Interviewer: The target is an SGNH/GDSL hydrolase family protein from an uncultured Psychroserpens species.

Its sequence: MKTIRLISSIFILLVISCTPNSSFEYSLSTDSSEQPDDSFDPNASYNILFVGNSLTYYNNLPGLVKEEAATRGIIINTRMLASSNYAIVDHWAEGEVQTLISSGIYDFVVIQQGPSSLEFGFNMLVNSGADYANLCQANNTRLAYYMVWPALVYYHTFDNVIANYTAAAEANNAILCPVGRRWKEHFDQTNDFSYYDPDGFHPSFEGSRFAAEVIVQSLNLQ

The starting nanobody, numbered sequentially along the chain: QVQLQESGGGLVQAGGSLRLSCAASGRNFLILVMGWYRQAPGKERELVATITIPGNKVYADSVRGRFTIARDNAKNTVYLQMNSLNPEDTAVYYCNAFAEKPGKGKLTQYWGQGTQVTVSS

Co-folded model of the target and the binder:
Amino acid sequence: MKTIRLISSIFILLVISCTPNSSFEYSLSTDSSEQPDDSFDPNASYNILFVGNSLTYYNNLPGLVKEEAATRGIIINTRMLASSNYAIVDHWAEGEVQTLISSGIYDFVVIQQGPSSLEFGFNMLVNSGADYANLCQANNTRLAYYMVWPALVYYHTFDNVIANYTAAAEANNAILCPVGRRWKEHFDQTNDFSYYDPDGFHPSFEGSRFAAEVIVQSLNLQ
Amino acid sequence: QVQLQESGGGLVQAGGSLRLSCAASGRNFLILVMGWYRQAPGKERELVATITIPGNKVYADSVRGRFTIARDNAKNTVYLQMNSLNPEDTAVYYCNAFAEKPGKGKLTQYWGQGTQVTVSS
Repeated sequence: MKTIRLISSIFILLVISCTPNSSFEYSLSTDSSEQPDDSFDPNASYNILFVGNSLTYYNNLPGLVKEEAATRGIIINTRMLASSNYAIVDHWAEGEVQTLISSGIYDFVVIQQGPSSLEFGFNMLVNSGADYANLCQANNTRLAYYMVWPALVYYHTFDNVIANYTAAAEANNAILCPVGRRWKEHFDQTNDFSYYDPDGFHPSFEGSRFAAEVIVQSLNLQ
Repeated sequence: QVQLQESGGGLVQAGGSLRLSCAASGRNFLILVMGWYRQAPGKERELVATITIPGNKVYADSVRGRFTIARDNAKNTVYLQMNSLNPEDTAVYYCNAFAEKPGKGKLTQYWGQGTQVTVSS
């Protein structure tokens, strides 16, 4: 059930404004069901775009982030661009993520890919991440890295996942949302691994809810 | 409670073989991942091999091609066949498992007490 049905034309972006960011002025926008719609709450303090794969869409993580912010009295809008088995370079190659970021309506873009414990994944976090960082800066948007975790069969790589996400966020002056580190701290202290779903990789509902808490804290929403 | 019991360690000459076994005991549990780690004197514990219920396997680079992990799900037992052993394989070998904890449904990590493997030159 992917409701990221981009209303395929932000077509109504046209049109009242002549600026490069006229879709902001269009307010609204855009369609796919992309008639003008008001699904974004105009009273929200922040708009957040999530870009990732199953580790982002499982348990509707963006929805859980919205709920967590609300418990703190903060209204946010969320949008998700997530596809099974995608890395951040795959979203970039398709071009939709650039269109969303260039609309200029997001305060944060939260990117996630696989565990990235090896050199290839690390280089992608840094180099493709730099493309995201540059575009975000050009659009007054802050980039954040959602640090994830390895499958249990690869549990021994956890420290590399943590190191690589941390170094990539630092390299691109991005916010780190250190969900994987916080998971590992929990496991070390409690020996309770129930943030993993029974498949040994995807997050359980509790794992996703904890991830949402960490993300809200890390973005420092007020 | 899940308990892990290793067996099969010992002294072997370089080039030789050993087969380690680890049996998990307890009741009303499901083991998602089993595996072997090892720790040589003065070194940190490191992965040797892991295996999932469907049979997906991971090996450390240093043992790939020489060691084979296998799992008998009906017996909750994991085996490590170690061939072409060399002195650098000398270590205490620990069985490891991730299992759902009886009674609470919590997923928990368990370790055996370890079995010594010594490879003489």

Designer: Nothing here is measured; both the structures and the outcomes are computed predictions.

Interviewer: The first step is T52V, in the binder's CDR2. If that variant were made, would it lose grip on the target?

Designer: No, its predicted grip stays about the same. Binder Thr52 rests against target Val153, and so does valine, which has a similar shape with a methyl in place of the hydroxyl. That hydroxyl seems dispensable. The starting design remains the reference, meaning the best design so far, on which each step builds.

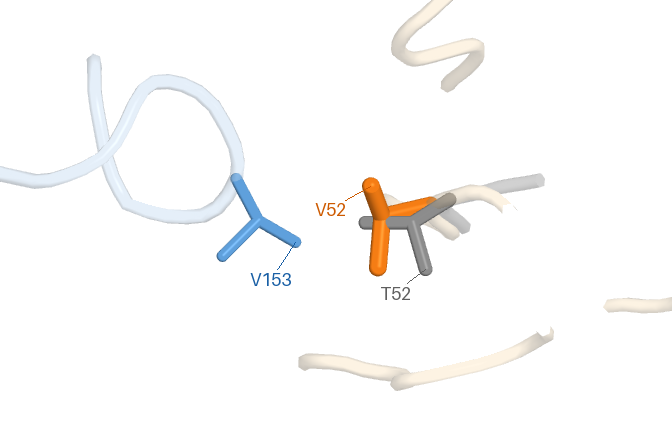
T52V beside target Val153, with the old side chain in gray, the new one in orange and the target in blue. Only one of the repeated predictions is pictured each time, with dashes for its possible hydrogen bonds; the discussion ignores those that don't recur across predictions.

Interviewer: What's the effect of K57I/E100Y on binding?

Designer: Positive, and strongly so in the prediction. The contacts don't explain it. Binder position 57, in CDR2, has no steady partner before or after, and position 100, in CDR3, only grazes target Pro198 either way. Binder Thr108 even loses its packing against target Asn191. Both mutations replace charged side chains with more hydrophobic ones, but neither can be credited alone. The pair enters the reference.

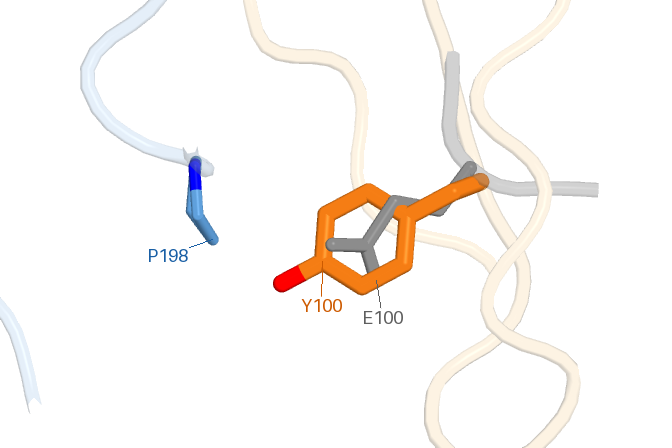
E100Y with target Pro198.

Interviewer: In the computational model, does V58Y tighten or loosen the complex?

Designer: It loosens the modelled complex considerably. Binder Val58, in CDR2, sits against target Val153 and Tyr154. Tyrosine keeps Tyr154 and reaches target His156, but gives up Val153. The long aromatic side chain may fit poorly where a compact, branched one nestles against the loop. Val58 stays.

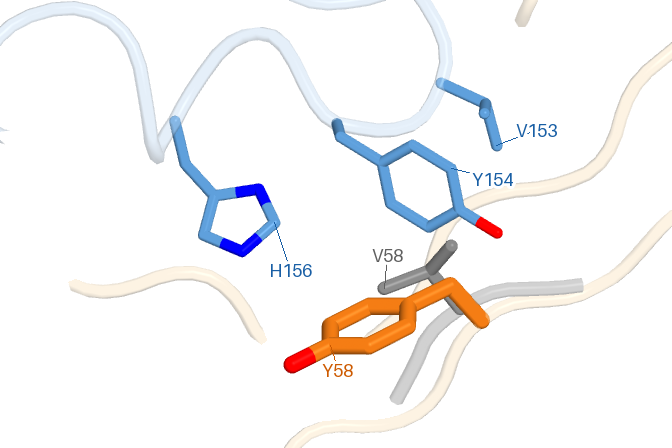
V58Y with target Val153, Tyr154 and His156.

Interviewer: Quick question: does L107I make the nanobody bind better?

Designer: Yes, predicted binding goes up. This CDR3 residue keeps its backbone hydrogen bonds to target Phe193 and Ser194, along with its packing against Phe193. Isoleucine, which branches closer to the backbone, also reaches target Tyr196. Elsewhere, binder Val33 gains contact with target Val153, and binder Tyr100 settles against target Pro198. The new shape may seat the whole binding surface more snugly. Ile107 joins the reference.

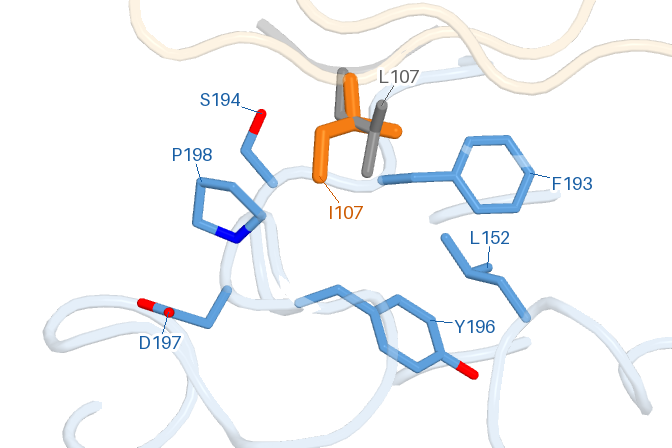
L107I with target Leu152, Phe193, Ser194, Tyr196, Asp197 and Pro198.

Interviewer: Would you expect V58A to destabilise the complex?

Designer: Yes, the complex is predicted to be less stable. Alanine still touches target Tyr154 but loses Val153, presumably because it is too short. Both a larger and a smaller side chain now give up that contact and fare worse, which suggests valine is well sized to span the two target residues. The reference keeps it.

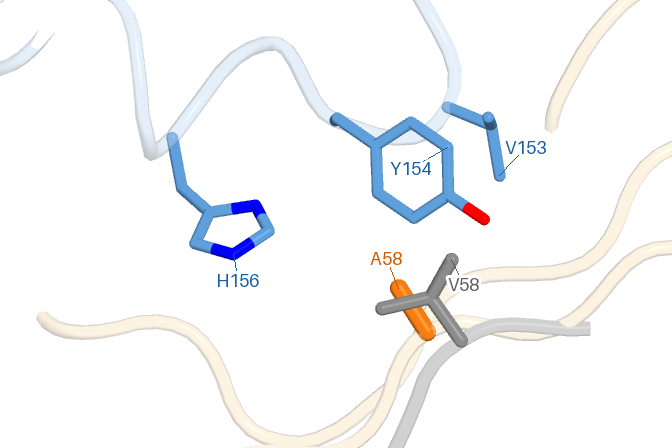
V58A with target Val153, Tyr154 and His156.

Interviewer: If the T108H/Q109Y variant were made, would it lose grip?

Designer: Yes, its predicted grip loosens sharply. In CDR3, Thr108 only brushes target Asn191 and Phe193, and histidine is similarly peripheral while also skimming Asp192. Binder Tyr109 keeps glutamine's backbone hydrogen bond to target Asn191 and its contact with Phe193, and adds target Tyr155. Those contacts don't account for the drop. Two neighbouring rings might strain the loop, but the blame can't be divided. Neither mutation is kept.

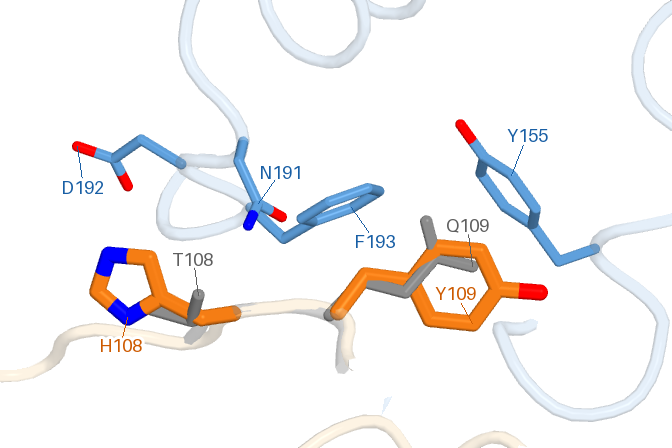
T108H/Q109Y with target Tyr155, Asn191, Asp192 and Phe193.

Interviewer: What does L32Y/T108H do to binding?

Designer: Negative, by a wide predicted margin. In the reference, Leu32 of CDR1 lies against target Pro198, while binder Thr108 sits at the edge of the interface. The variant can't be placed reliably on the target, so there are no new contacts to interpret. His108 now appears in two poor variants, but never alone, and the bulkier Tyr32 could also be responsible. The reference is unchanged.

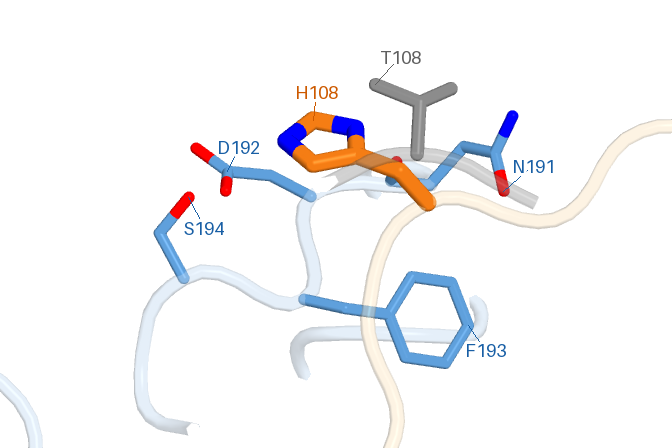
T108H, with the variant laid onto the earlier design's pose, near target Asn191, Asp192, Phe193 and Ser194.

Interviewer: Does T108S tighten or loosen the modelled complex?

Designer: Neither; the modelled complex holds about as well as before. Serine forms a hydrogen bond to the backbone of target Asn191, which threonine only brushes. A hydrogen bond at an interface's edge often just replaces one to water, which may be why it brings no clear gain. The reference keeps Thr108.

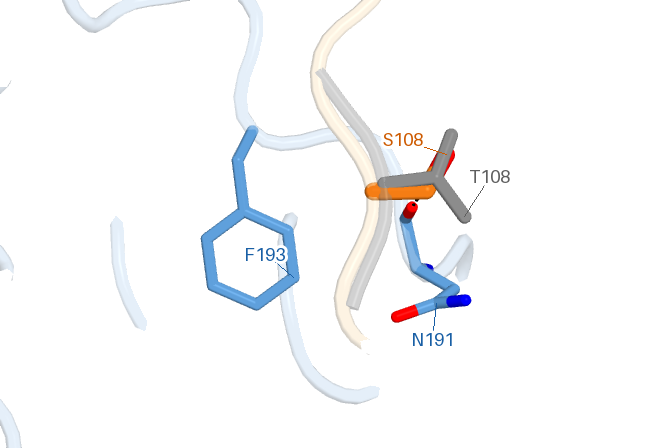
T108S with target Asn191 and Phe193.

Interviewer: Does I107H make the nanobody bind better?

Designer: No, it is predicted to bind far worse. Histidine keeps the backbone hydrogen bond with target Phe193, but loses the packing against Phe193 and Tyr196 and the bond to Ser194. It turns instead to target Leu152 and Pro198, and hydrogen bonds to the backbones of Asp197 and Pro198.

The disturbance spreads. Binder Leu32 moves from target Pro198 to Leu152, binder Val33 loses Leu152, and binder Thr50 loses its bond to the backbone of target Val153. A polar ring seems a poor substitute for an aliphatic side chain against these aromatic residues. Ile107 stays.

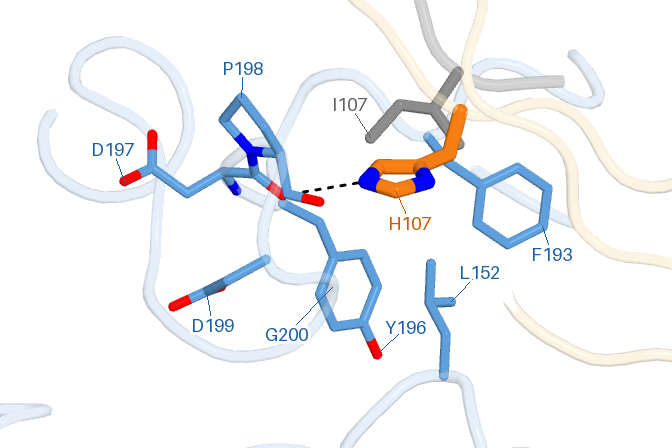
I107H with target Leu152, Phe193 and Tyr196 through Gly200.

Interviewer: Would you expect G105P to destabilise the complex?

Designer: Yes, the prediction is a less stable complex. Gly105, in the binder's CDR3, makes a backbone hydrogen bond to target Ser194, whereas proline makes only glancing contact there. Proline has no amide hydrogen and restricts the backbone's angles, and either property could cost that bond. Glycine is retained.

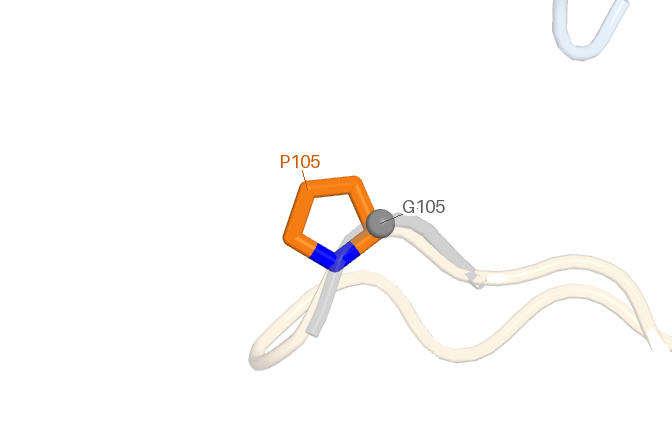
G105P, with no target residue close enough to be drawn.

Interviewer: Would an F98G variant lose grip on the target?

Designer: Yes, its computed grip loosens greatly. Binder Phe98, in CDR3, contacts target Leu152, Tyr155 and Phe193, bridging the two stretches of chain that form the site. With glycine, no dependable binding arrangement emerges. Removing the ring probably leaves a hydrophobic gap and may make the loop floppier too. Phe98 stays.

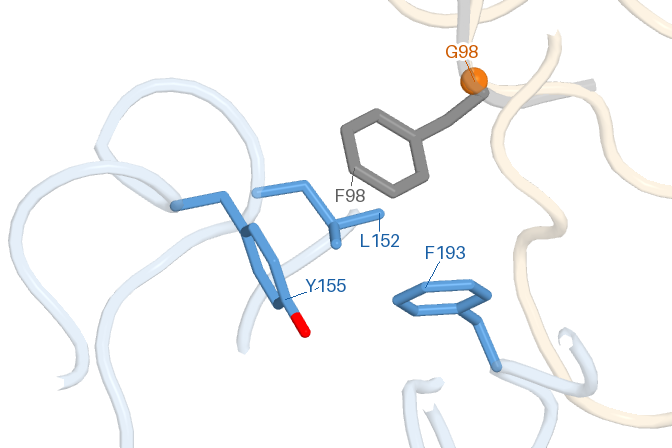
F98G, with the variant laid onto the earlier design's pose, near target Leu152, Tyr155 and Phe193.

Interviewer: What's the effect of T50S/T52D?

Designer: Positive, according to the prediction. Both CDR2 positions keep their roles: Ser50 hydrogen bonds to the backbone of target Val153, and Asp52 leans on that same residue. The contacts therefore don't reveal the source of the gain. Replacing two threonines, which branch next to the backbone, may let this stretch settle more comfortably, but neither mutation is tested alone. Both go into the reference.

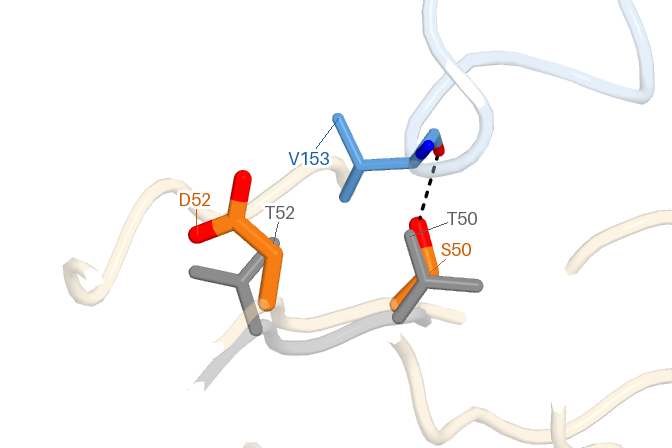
T50S/T52D with target Val153.

Interviewer: In the model, does L32S/T108R tighten or loosen the complex?

Designer: It loosens the modelled complex. Binder Ser32 trades leucine's nonpolar contact with target Pro198 for a hydrogen bond to that residue's backbone. Binder Arg108 lies against target Asn191, while binder Lys106 loses its packing with target Asp192. The new interactions plausibly fail to repay the lost packing, though either mutation could be the cause. Both are dropped.

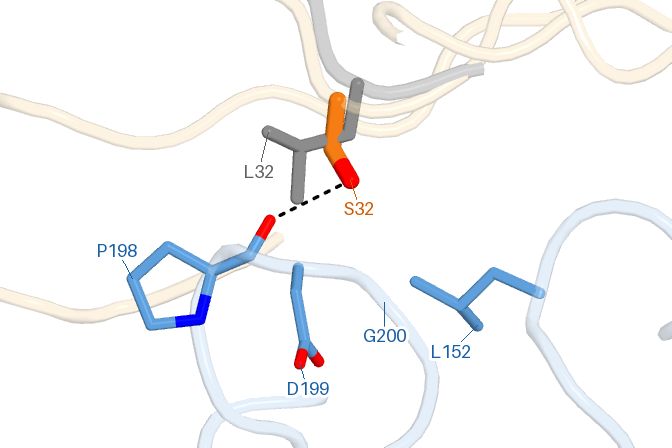
L32S with target Leu152, Pro198, Asp199 and Gly200.

Interviewer: Quick question: does D52N/Q109R improve binding?

Designer: No, predicted binding is much worse, and the binder shifts on the target. Its position 52 leaves target Val153 and hydrogen bonds to Asn191 instead. Binder Arg109 finds no steady partner, giving up glutamine's backbone bond to target Asn191 and its contact with Phe193. Binder Tyr37 also comes away from target His156, and binder Lys106 from target Asp192. The pair makes the binder more positive, which might favor a different placement, but their separate effects are unknown. The reference stands.

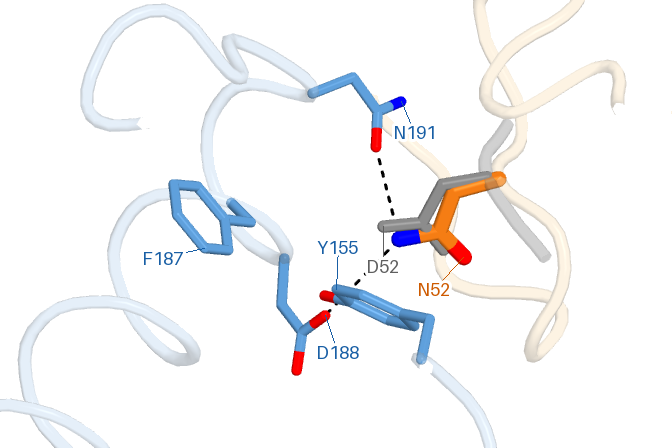
D52N, with the old binder laid onto the new pose, near target Tyr155, Phe187, Asp188 and Asn191.

Interviewer: Would you expect Y100W to destabilise the complex?

Designer: No, predicted stability stays about the same. Tyrosine and tryptophan at this CDR3 position both rest on target Pro198. Aromatic faces pair well with proline rings, and the smaller face apparently suffices. The reference keeps Tyr100.

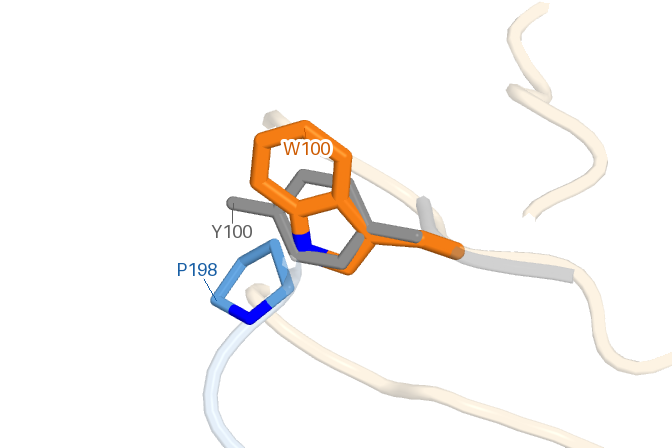
Y100W with target Pro198.

Interviewer: Which design comes out best overall?

Designer: The one carrying T50S/T52D/K57I/E100Y/L107I. It is predicted to bind far better than the starting nanobody, and its interface is modelled with confidence.

Its sequence: QVQLQESGGGLVQAGGSLRLSCAASGRNFLILVMGWYRQAPGKERELVASIDIPGNIVYADSVRGRFTIARDNAKNTVYLQMNSLNPEDTAVYYCNAFAYKPGKGKITQYWGQGTQVTVSS

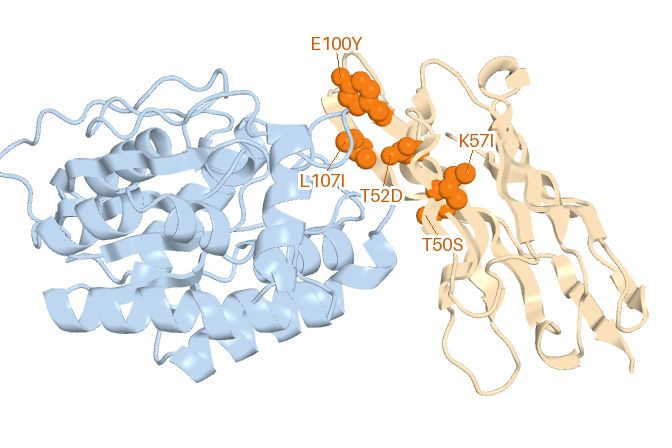
The whole final complex, with the target in pale blue, the binder in pale orange and the side chains that differ from the start as orange spheres.

Interviewer: So what does this target want from a binder?

Designer: The predictions favor well-fitted hydrophobic side chains supported by backbone hydrogen bonds. In CDR3, that means aromatic Phe98 bridging target Leu152, Tyr155 and Phe193, and aliphatic Ile107 against target Phe193 and Tyr196. The backbones of binder Gly105, Ile107 and Gln109 fasten onto the target loop from Asn191 to Ser194, with binder Lys106 against Asp192. Target Pro198 is covered by binder Leu32 and an aromatic at position 100, either tyrosine or tryptophan.

Around target Val153, they favor a compact valine at binder position 58 and the Ser50/Asp52 pair. Binder Val33 covers target Leu152 and Val153, and framework Tyr37 and Leu47 meet target His156, though none of those binder positions is varied. Binder Ile57 arrives with Tyr100 and has no clear role of its own.

They disfavor alanine or tyrosine at binder position 58, removing the ring at 98, proline at 105 and histidine at 107. Paired mutations that replace Leu32 or Gln109 also fare worse. Position 108 tolerates serine, while larger residues there appear only in losing pairs. Several poorer variants gain a contact or a hydrogen bond, so the predictions favor preserving the existing fit over adding interactions at its expense.